Q: What is the target?

A: It is the 50S ribosomal protein L7ae from Bacillota.

Q: Its sequence is: MQNVESGQNKETAKQTADRSSENKIRAYLGFSLRNKTLTLGTDGIEALKKGVRLLIADETIGATAKKRLIACAAEMKCPLYLYRGNIGVFISRPAVKAAALKDKNLADALEKTVRANEQWKLYSGGEI

The starting binder, a 125-residue nanobody, is: QVQLQESGGGLVQAGGSLRLSCAASGRSVSDLAMGWFRKAPGKEREFVAAIVGEDASTYYADSVKGRFAFSRDNAKNTVYLQMNSLKPEDTAVYYCVALDFVKDYYGEIIEIDYWGQGTQVTVSS

The two are predicted to dock like this:
């Protein structure tokens, strides 16, 4: 039985738009890594004293780690975005569940991209 | 397999300009995330600029912002770094880099980076 072509076309166009957004996310994270301005993991992020421009993490990161990241975002006065998947896949490091971007231009670019992507949500204070 | 060929480096006086080119083969530059890094003696490799996405969005290190302009020519499968108001601190070997995101046998997306051989830029005072 053939899939509904109109529904498949909508999902393909949606998948193409999401994949284009994901390619930009992969690029910005990839360059941040090679620029040495991407800090990986909650312990590493907490050791940072300043210069965090954007925090990202898996939505499913453990509750303790999530509270630590929320505290870091408040201290740094920077946004925290939560991803419905695993952020480590974007950089081929699937054990990574949280990262901090320290380059303002790459962080701004990433934020613009993820703000428009349904798989990412800005953490807003009263929400867990 | 992606191959990158840089050109356009050389010796220039401070305040001068150079245009670096990076010709790609094996993949369209519009399908790659393209960047420039530089390596000066005694210093770590430094990010310079990136051009990404279908819309050719550009990003620059703070040290070059406003002086360098990164552009992409899909028809020639080439990217350019226009370097203006050059300073002795810009002296380095400049490397073109491409990030490619490909599916493996199992359908997982993997990242592969390709680097050119480098082109020397020397800015005399």
């Amino acid at each position: 039985m053939q899939n509904v072509e109109s529904g498949q076309n909508k999902e393909t166009a949606k998948q193409t738009a999401d994949r284009s957004s994901e390619n930009k996310i992969r690029a910005y994270l990839g360059f941040s890594l090679r620029n040495k301005t991407l800090t990986l993991g909650t312990d590493g992020i907490e050791a940072l004293k300043k210069g965090v421009r954007l925090l990202i993490a898996d939505e499913t990161i453990g509750a303790t780690a999530k509270k630590r990241l929320i505290a870091c975002a408040a201290e740094m006065k920077c946004p925290l975005y939560l991803y419905r998947g695993n952020i480590g896949v974007f950089i081929s490091r699937p054990a990574v569940k949280a990262a901090a971007l320290k380059d303002k231009n790459l962080a701004d670019a990433l934020e613009k991209t993820v703000r428009a992507n349904e798989q990412w949500k800005l953490y807003s204070g009263g929400e867990i | 397999q992606v191959q990158l060929q840089e050109s356009g480096g050389g010796l220039v006086q401070a305040g001068g300009s150079l245009r670096l080119s990076c010709a790609a083969s094996g993949r369209s530059v519009s399908d790659l995330a393209m960047g420039w890094f530089r390596k000066a003696p005694g210093k770590e490799r430094e990010f310079v600029a990136a051009i990404v996405g279908e819309d050719a969005s550009t990003y620059y290190a703070d040290s070059v912002k406003g002086r360098f302009a990164f552009s992409r020519d899909n028809a020639k499968n080439t990217v350019y770094l226009q370097m203006n108001s050059l300073k002795p601190e810009d002296t380095a070997v400049y490397y073109c880099v491409a990030l490619d995101f490909v599916k493996d046998y199992y359908g997982e997306i993997i990242e592969i980076d390709y680097w050119g051989q480098g082109t020397q830029v020397t800015v005399s005072s």

Where does it sit?

A: On a mostly helical surface, formed chiefly by target residues from K24 to N35 and around N105 to A109. Numbering runs sequentially along each chain, without an antibody scheme. Every structure and effect here is predicted, and none comes from measurement.

Q: With V52→I in CDR2, is binding to the target tightened or loosened?

A: Seemingly neither, as modelled. Valine rests against target A27 and Y28, and the larger isoleucine also reaches K24 and F31. The extra contact brings no clear benefit, so the starting design remains the current lead.

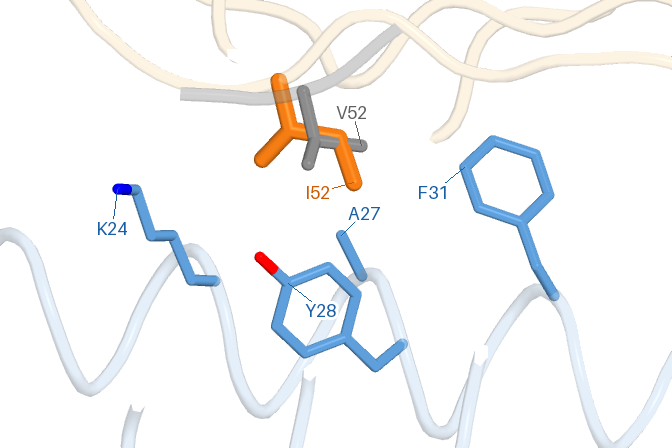
V52→I beside target K24, A27, Y28 and F31, with the old side chain gray, the new one orange and target residues blue. These views use one predicted model apiece and draw its polar contacts as dashes; the text counts only contacts that most of the models share.

Q: What verdict would you give L99→Y in CDR3?

A: Unfavourable; predicted binding drops sharply. Tyrosine meets target G30, F31 and R34 just as leucine does, but binder D113 no longer packs against R34. The ring may be too bulky for this space, and leucine stays.

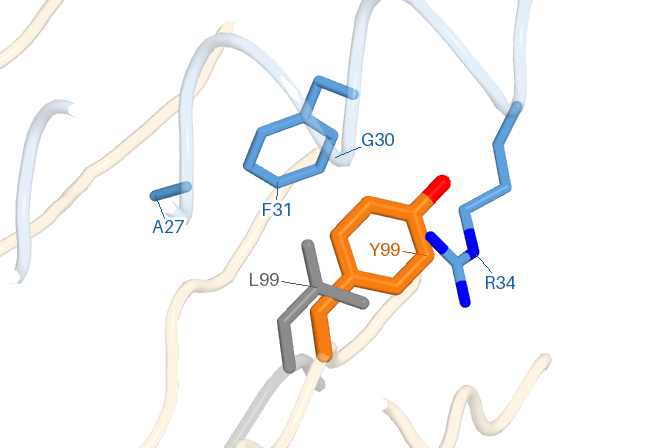
L99→Y beside target A27, G30, F31 and R34.

Q: Is the binder improved by L99→A?

A: It appears not; computed binding is far worse. The mutant cannot be placed reliably on the target, so its contacts are unknown. Alanine is probably too short to cover target G30, F31 and R34 as leucine does.

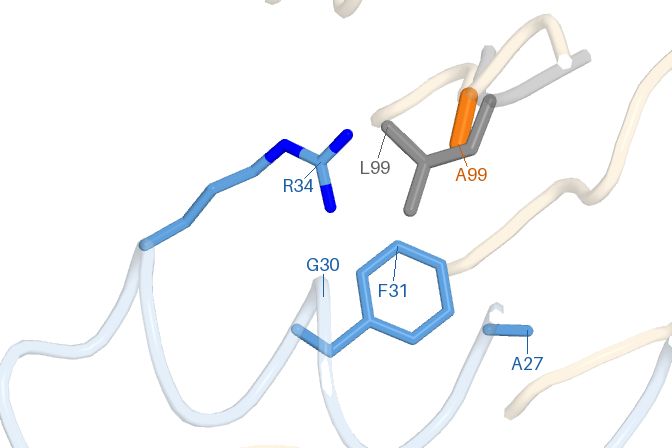
L99→A with target A27, G30, F31 and R34.

Q: Does I110→K in CDR3 damage binding?

A: It doesn't; predicted binding improves. Both side chains only graze target S92, so the contacts don't explain the gain. This mutant becomes the current lead.

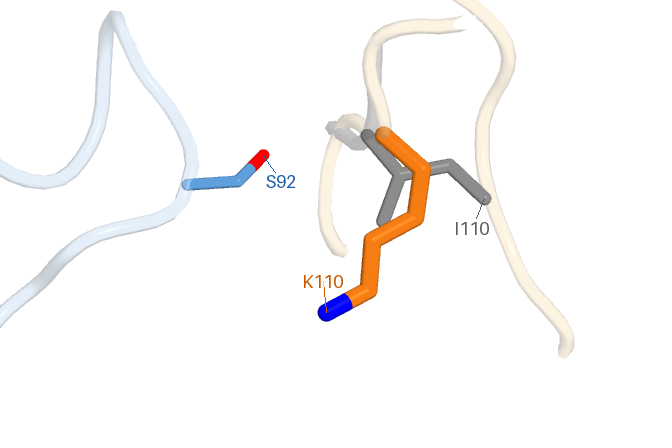
I110→K near target S92.

Q: What's the effect of M34→N in CDR1?

A: Neutral, by prediction. Methionine and asparagine each make only marginal contact with target F31, which may be why the swap matters little. It is not carried forward.

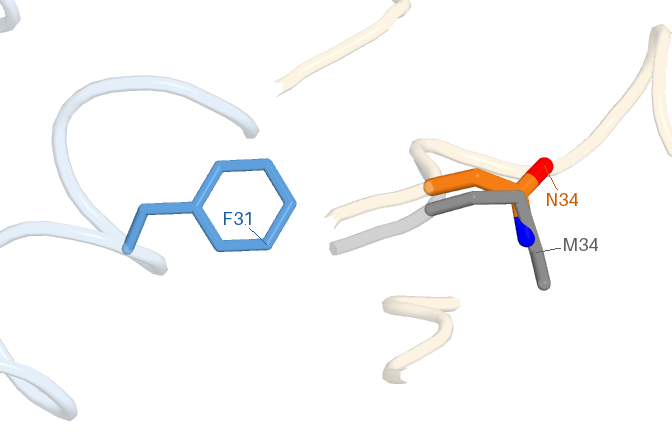
M34→N near target F31.

Q: Suppose G35→E were present in CDR1. Would the nanobody be a poorer binder?

A: Yes, it is expected to be a much poorer one. Glycine lies at the fringe of target F31, and the mutant has no dependable modelled position. A long, charged side chain may crowd the space beside that nonpolar ring.

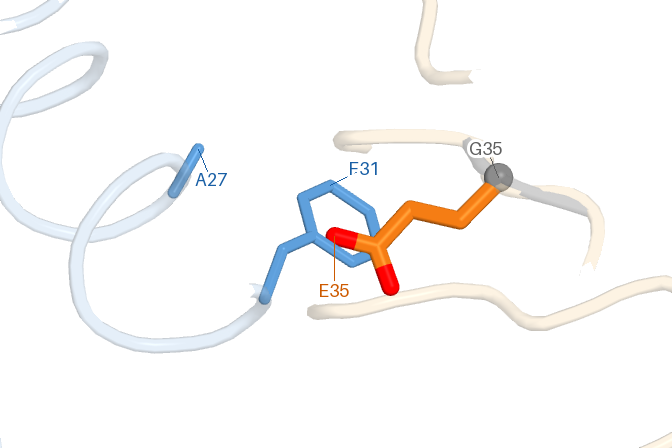
G35→E laid onto the earlier design's pose, with target A27 and F31.

Q: Does S57→A in CDR2 tighten or loosen binding?

A: Neither, by the look of the prediction. Serine hydrogen-bonds to target K24, whereas alanine merely brushes K24 and Y28. Meanwhile binder F47 gains contact with target F31. Either the bond is worth little or the changes offset each other. The current lead keeps serine.

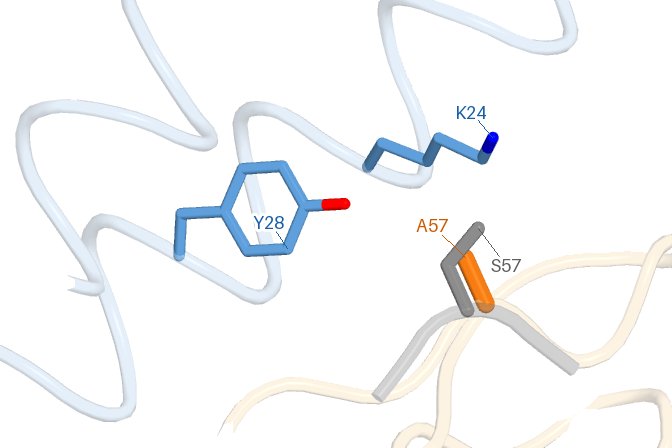
S57→A beside target K24 and Y28.

Q: What is your verdict on L99→I?

A: Unfavourable; modelled binding goes down. Isoleucine still meets target F31 and R34 but loses G30, and binder E111 stops packing against R34. Since the two side chains are equal in size, branching nearer the backbone probably spoils the fit.

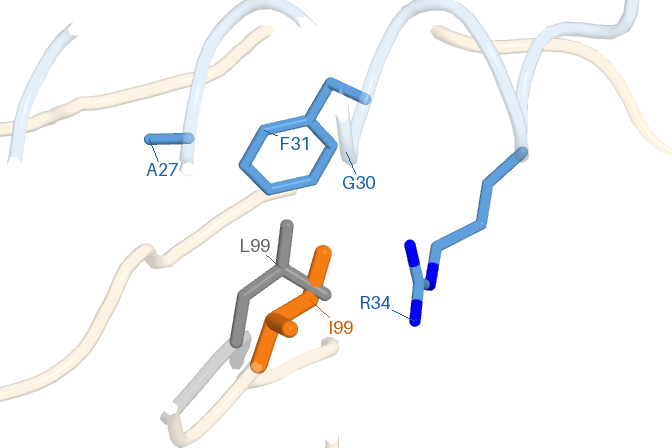
L99→I among target A27, G30, F31 and R34.

Q: Is the binder improved by Y59→F in CDR2?

A: It appears not; predicted binding worsens. The ring still lies against target Y28 and A109, but without its hydroxyl the hydrogen bond to Y28 is gone. Elsewhere, binder R45 gains hydrogen bonds to target N35, and binder A61 meets target N105, while binder F37, A50 and V52 part from target R34, F31 and Y28 respectively. The missing bond or this wider shift could account for the cost.

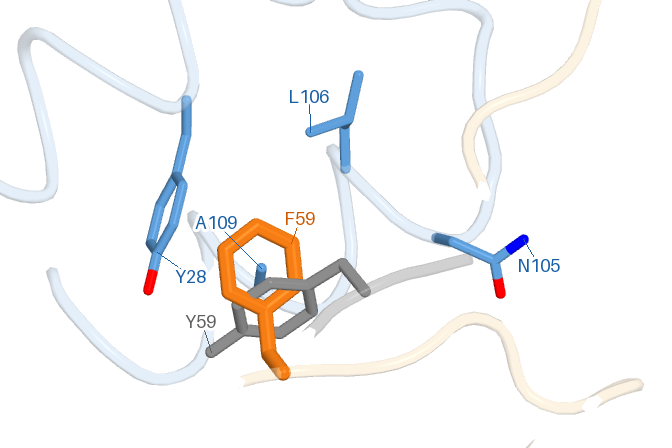
Y59→F with target Y28, N105, L106 and A109.

Q: Would you say G35→D damages binding?

A: It does; computed binding suffers badly. Glycine's faint contact with target F31 gives way to a complex too uncertain to interpret. Aspartate is shorter than glutamate, but it plausibly still brings unwelcome bulk and polarity to the ring.

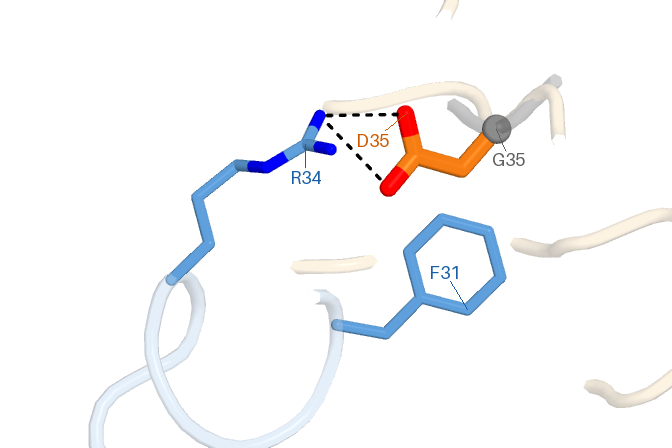
G35→D near target F31 and R34.

Q: Briefly, what's the effect of L99→Q?

A: Strongly negative, as predicted. Glutamine keeps target G30 and F31 but loses R34, as does binder F37. A polar amide seems a poor substitute for leucine on this largely nonpolar patch.

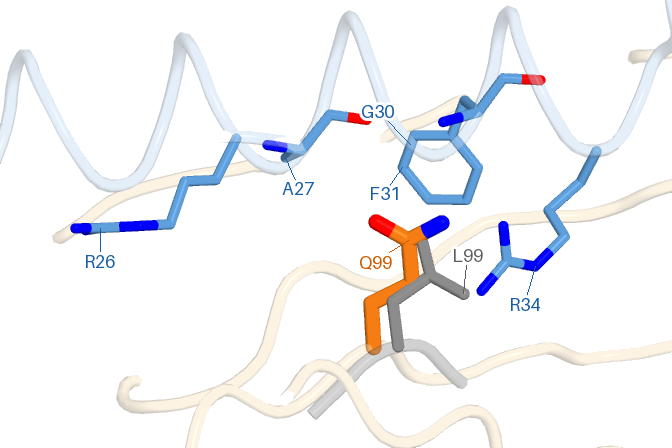
L99→Q with target R26, A27, G30, F31 and R34.

Q: Suppose CDR2 carried A50→W. Would binding be poorer?

A: Yes, far poorer in the model. Alanine touches target F31 alone, while tryptophan spreads across Y28, F31 and L106. Touching more need not mean fitting better, and the large ring may wedge into a space suited to a methyl group.

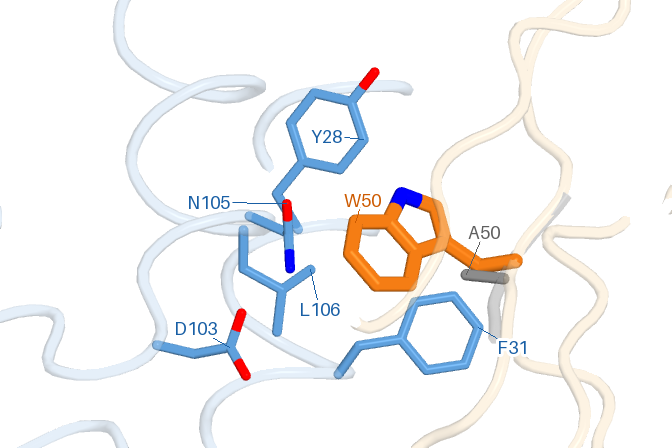
A50→W among target Y28, F31, D103, N105 and L106.

Q: With L99→T, is binding tightened or loosened?

A: Greatly loosened, by the look of the prediction. Threonine trades leucine's packing against target G30, F31 and R34 for a hydrogen bond to R34. Binder A33 loses target F31, and binder Y59 shifts its packing and hydrogen bonding from target Y28 to N105. The new polar contacts apparently cannot replace the nonpolar fit.

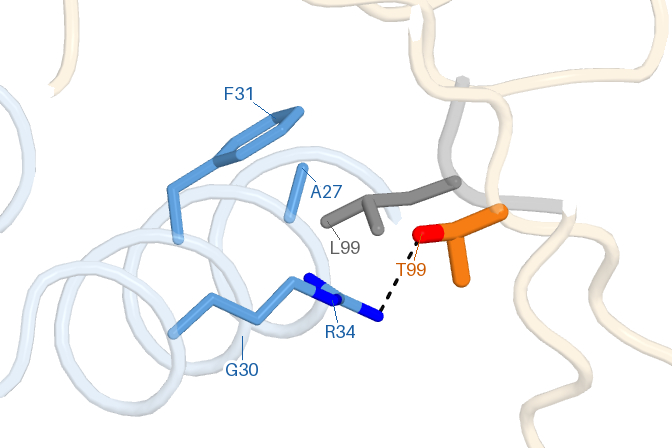
L99→T beside target A27, G30, F31 and R34.

Q: How would you judge F101→I in CDR3?

A: Unfavourable; binding is expected to fall. Phenylalanine spans target R26 and A27, but isoleucine reaches only R26. The broad ring probably covers this turn of helix better, and it stays.

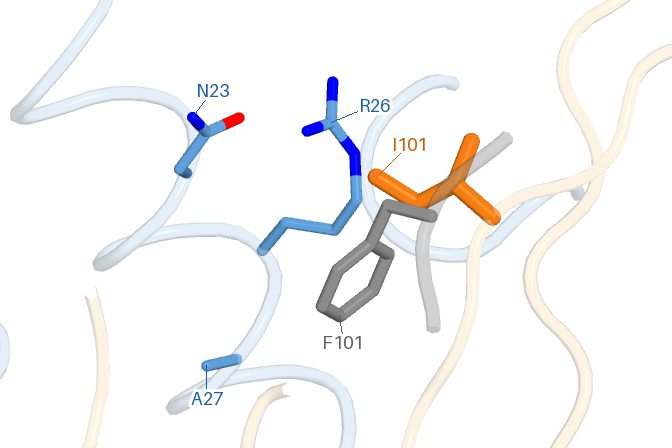
F101→I beside target N23, R26 and A27.

Q: Does G35→Q improve the binder?

A: It appears not; predicted binding is much worse. No trustworthy arrangement emerges to compare with glycine's light touch on target F31. Glutamine is uncharged yet fares like glutamate and aspartate, so charge alone is an unlikely cause. Lack of room would fit all of them.

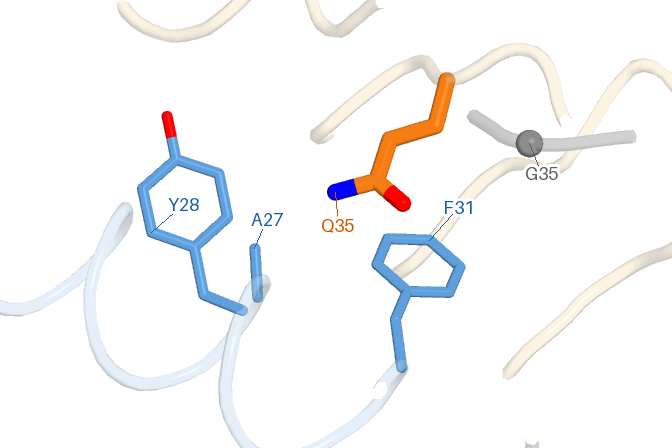
G35→Q near target A27, Y28 and F31.

Q: Does E111→M in CDR3 harm binding?

A: It doesn't; modelled binding improves. Glutamate lies against target R34 and forms a salt bridge with it. Methionine gives up the bridge but keeps the packing, reaches target G30 and makes a backbone hydrogen bond to R34. In the binder's framework, R45 gains hydrogen bonds to target N35, and F47 meets target N105. Binder F37, A50 and V52 lose target R34, F31 and Y28 respectively.

Much of that rearrangement also accompanies Y59→F, so the benefit more likely comes from methionine's own fit against the helix. The current lead is now I110→K/E111→M.

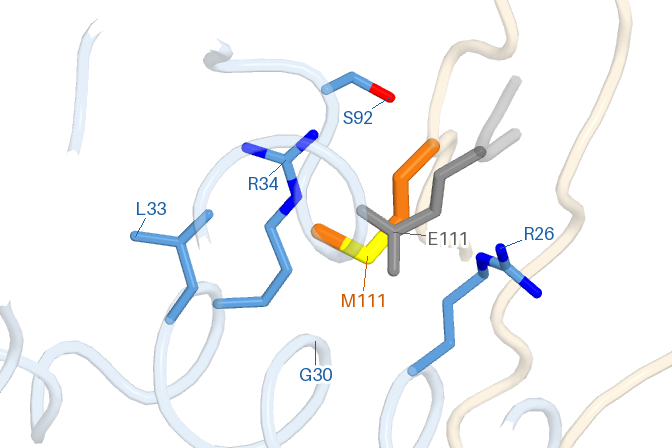
E111→M with target R26, G30, L33, R34 and S92.

Q: On this background, what's the effect of V52→I?

A: Positive, by prediction. Here valine contacts target K24 and A27, and isoleucine adds N23 and Y28. Binder F37 gains target L106, and binder F47 forms backbone hydrogen bonds to target D103 and N105. Binder S57 and Y59 stop packing against target K24 and D108 respectively, and binder D62 loses its salt bridge to target K104.

The same edit is neutral in the starting design, where valine already reaches target Y28, so restoring that contact may be part of the gain. It joins the current lead.

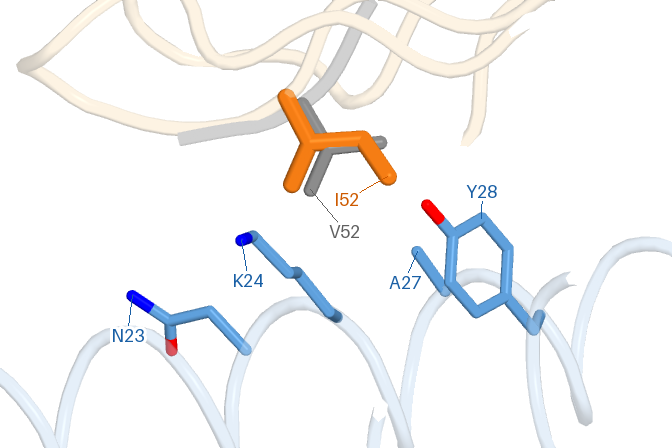
V52→I beside target N23, K24, A27 and Y28.

Q: Suppose L99→K were present. Would this be a poorer binder?

A: Yes, a far poorer one, as computed. Leucine now sits against target A27, G30 and F31, while the lysine mutant has no reliable placement. Burying a charge on that patch is probably costly, and leucine is retained.

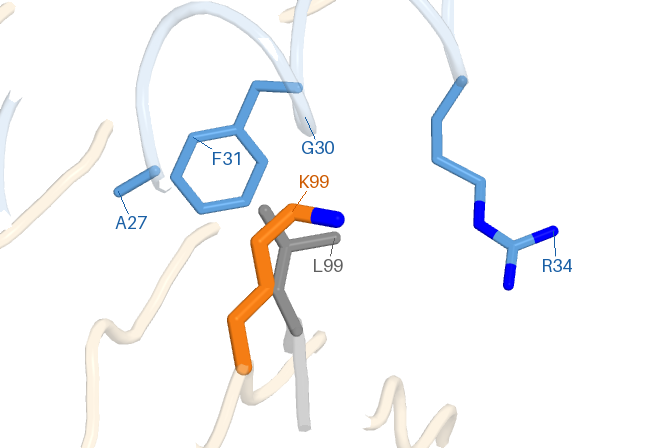
L99→K with target A27, G30, F31 and R34.

Q: Which design is best overall?

A: The one carrying V52→I/I110→K/E111→M. It is predicted to bind far better than the start, and its interface is modelled with confidence. Its sequence is: QVQLQESGGGLVQAGGSLRLSCAASGRSVSDLAMGWFRKAPGKEREFVAAIIGEDASTYYADSVKGRFAFSRDNAKNTVYLQMNSLKPEDTAVYYCVALDFVKDYYGEIKMIDYWGQGTQVTVSS

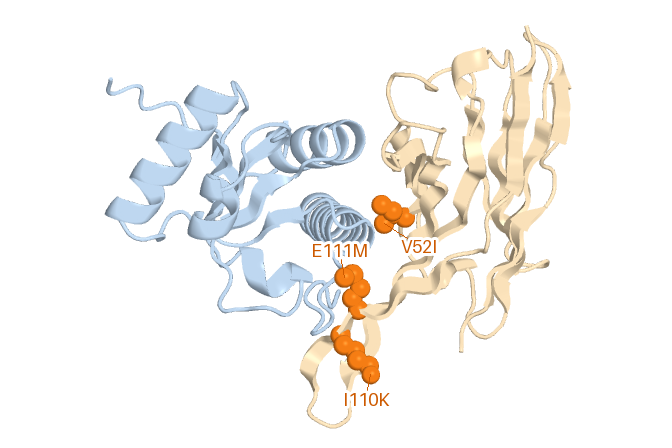
The whole final complex, with the target pale blue, the binder pale orange and the side chains of V52→I/I110→K/E111→M as orange spheres.

Q: So what does this target want from a binder?

A: The predictions favour a close, nonpolar fit around target A27, G30 and F31. Binder A33, F37, F47, V97 and L99 gather around the F31 ring. At binder position 99, leucine beats every alternative tried: isoleucine is worse, and alanine, tyrosine, glutamine, threonine and lysine are far worse. Nearby, the binder does best staying small, with glycine at 35 and alanine rather than tryptophan at 50.

Around that core, the predictions favour phenylalanine at binder position 101 against target R26, and methionine at 111 against target G30 and R34. Tyrosine is preferred to phenylalanine at binder position 59, and in the final model it hydrogen-bonds to the backbone of target A109. Isoleucine at 52 helps once the other retained edits are present, and lysine at 110 helps for no evident structural reason. Binder D113 pairs with target R34 and binder R45 bonds to target N35, though no edit tests either.

The things to avoid are added bulk or polarity beside target F31, and any assumption that more contacts or a salt bridge must mean stronger predicted binding.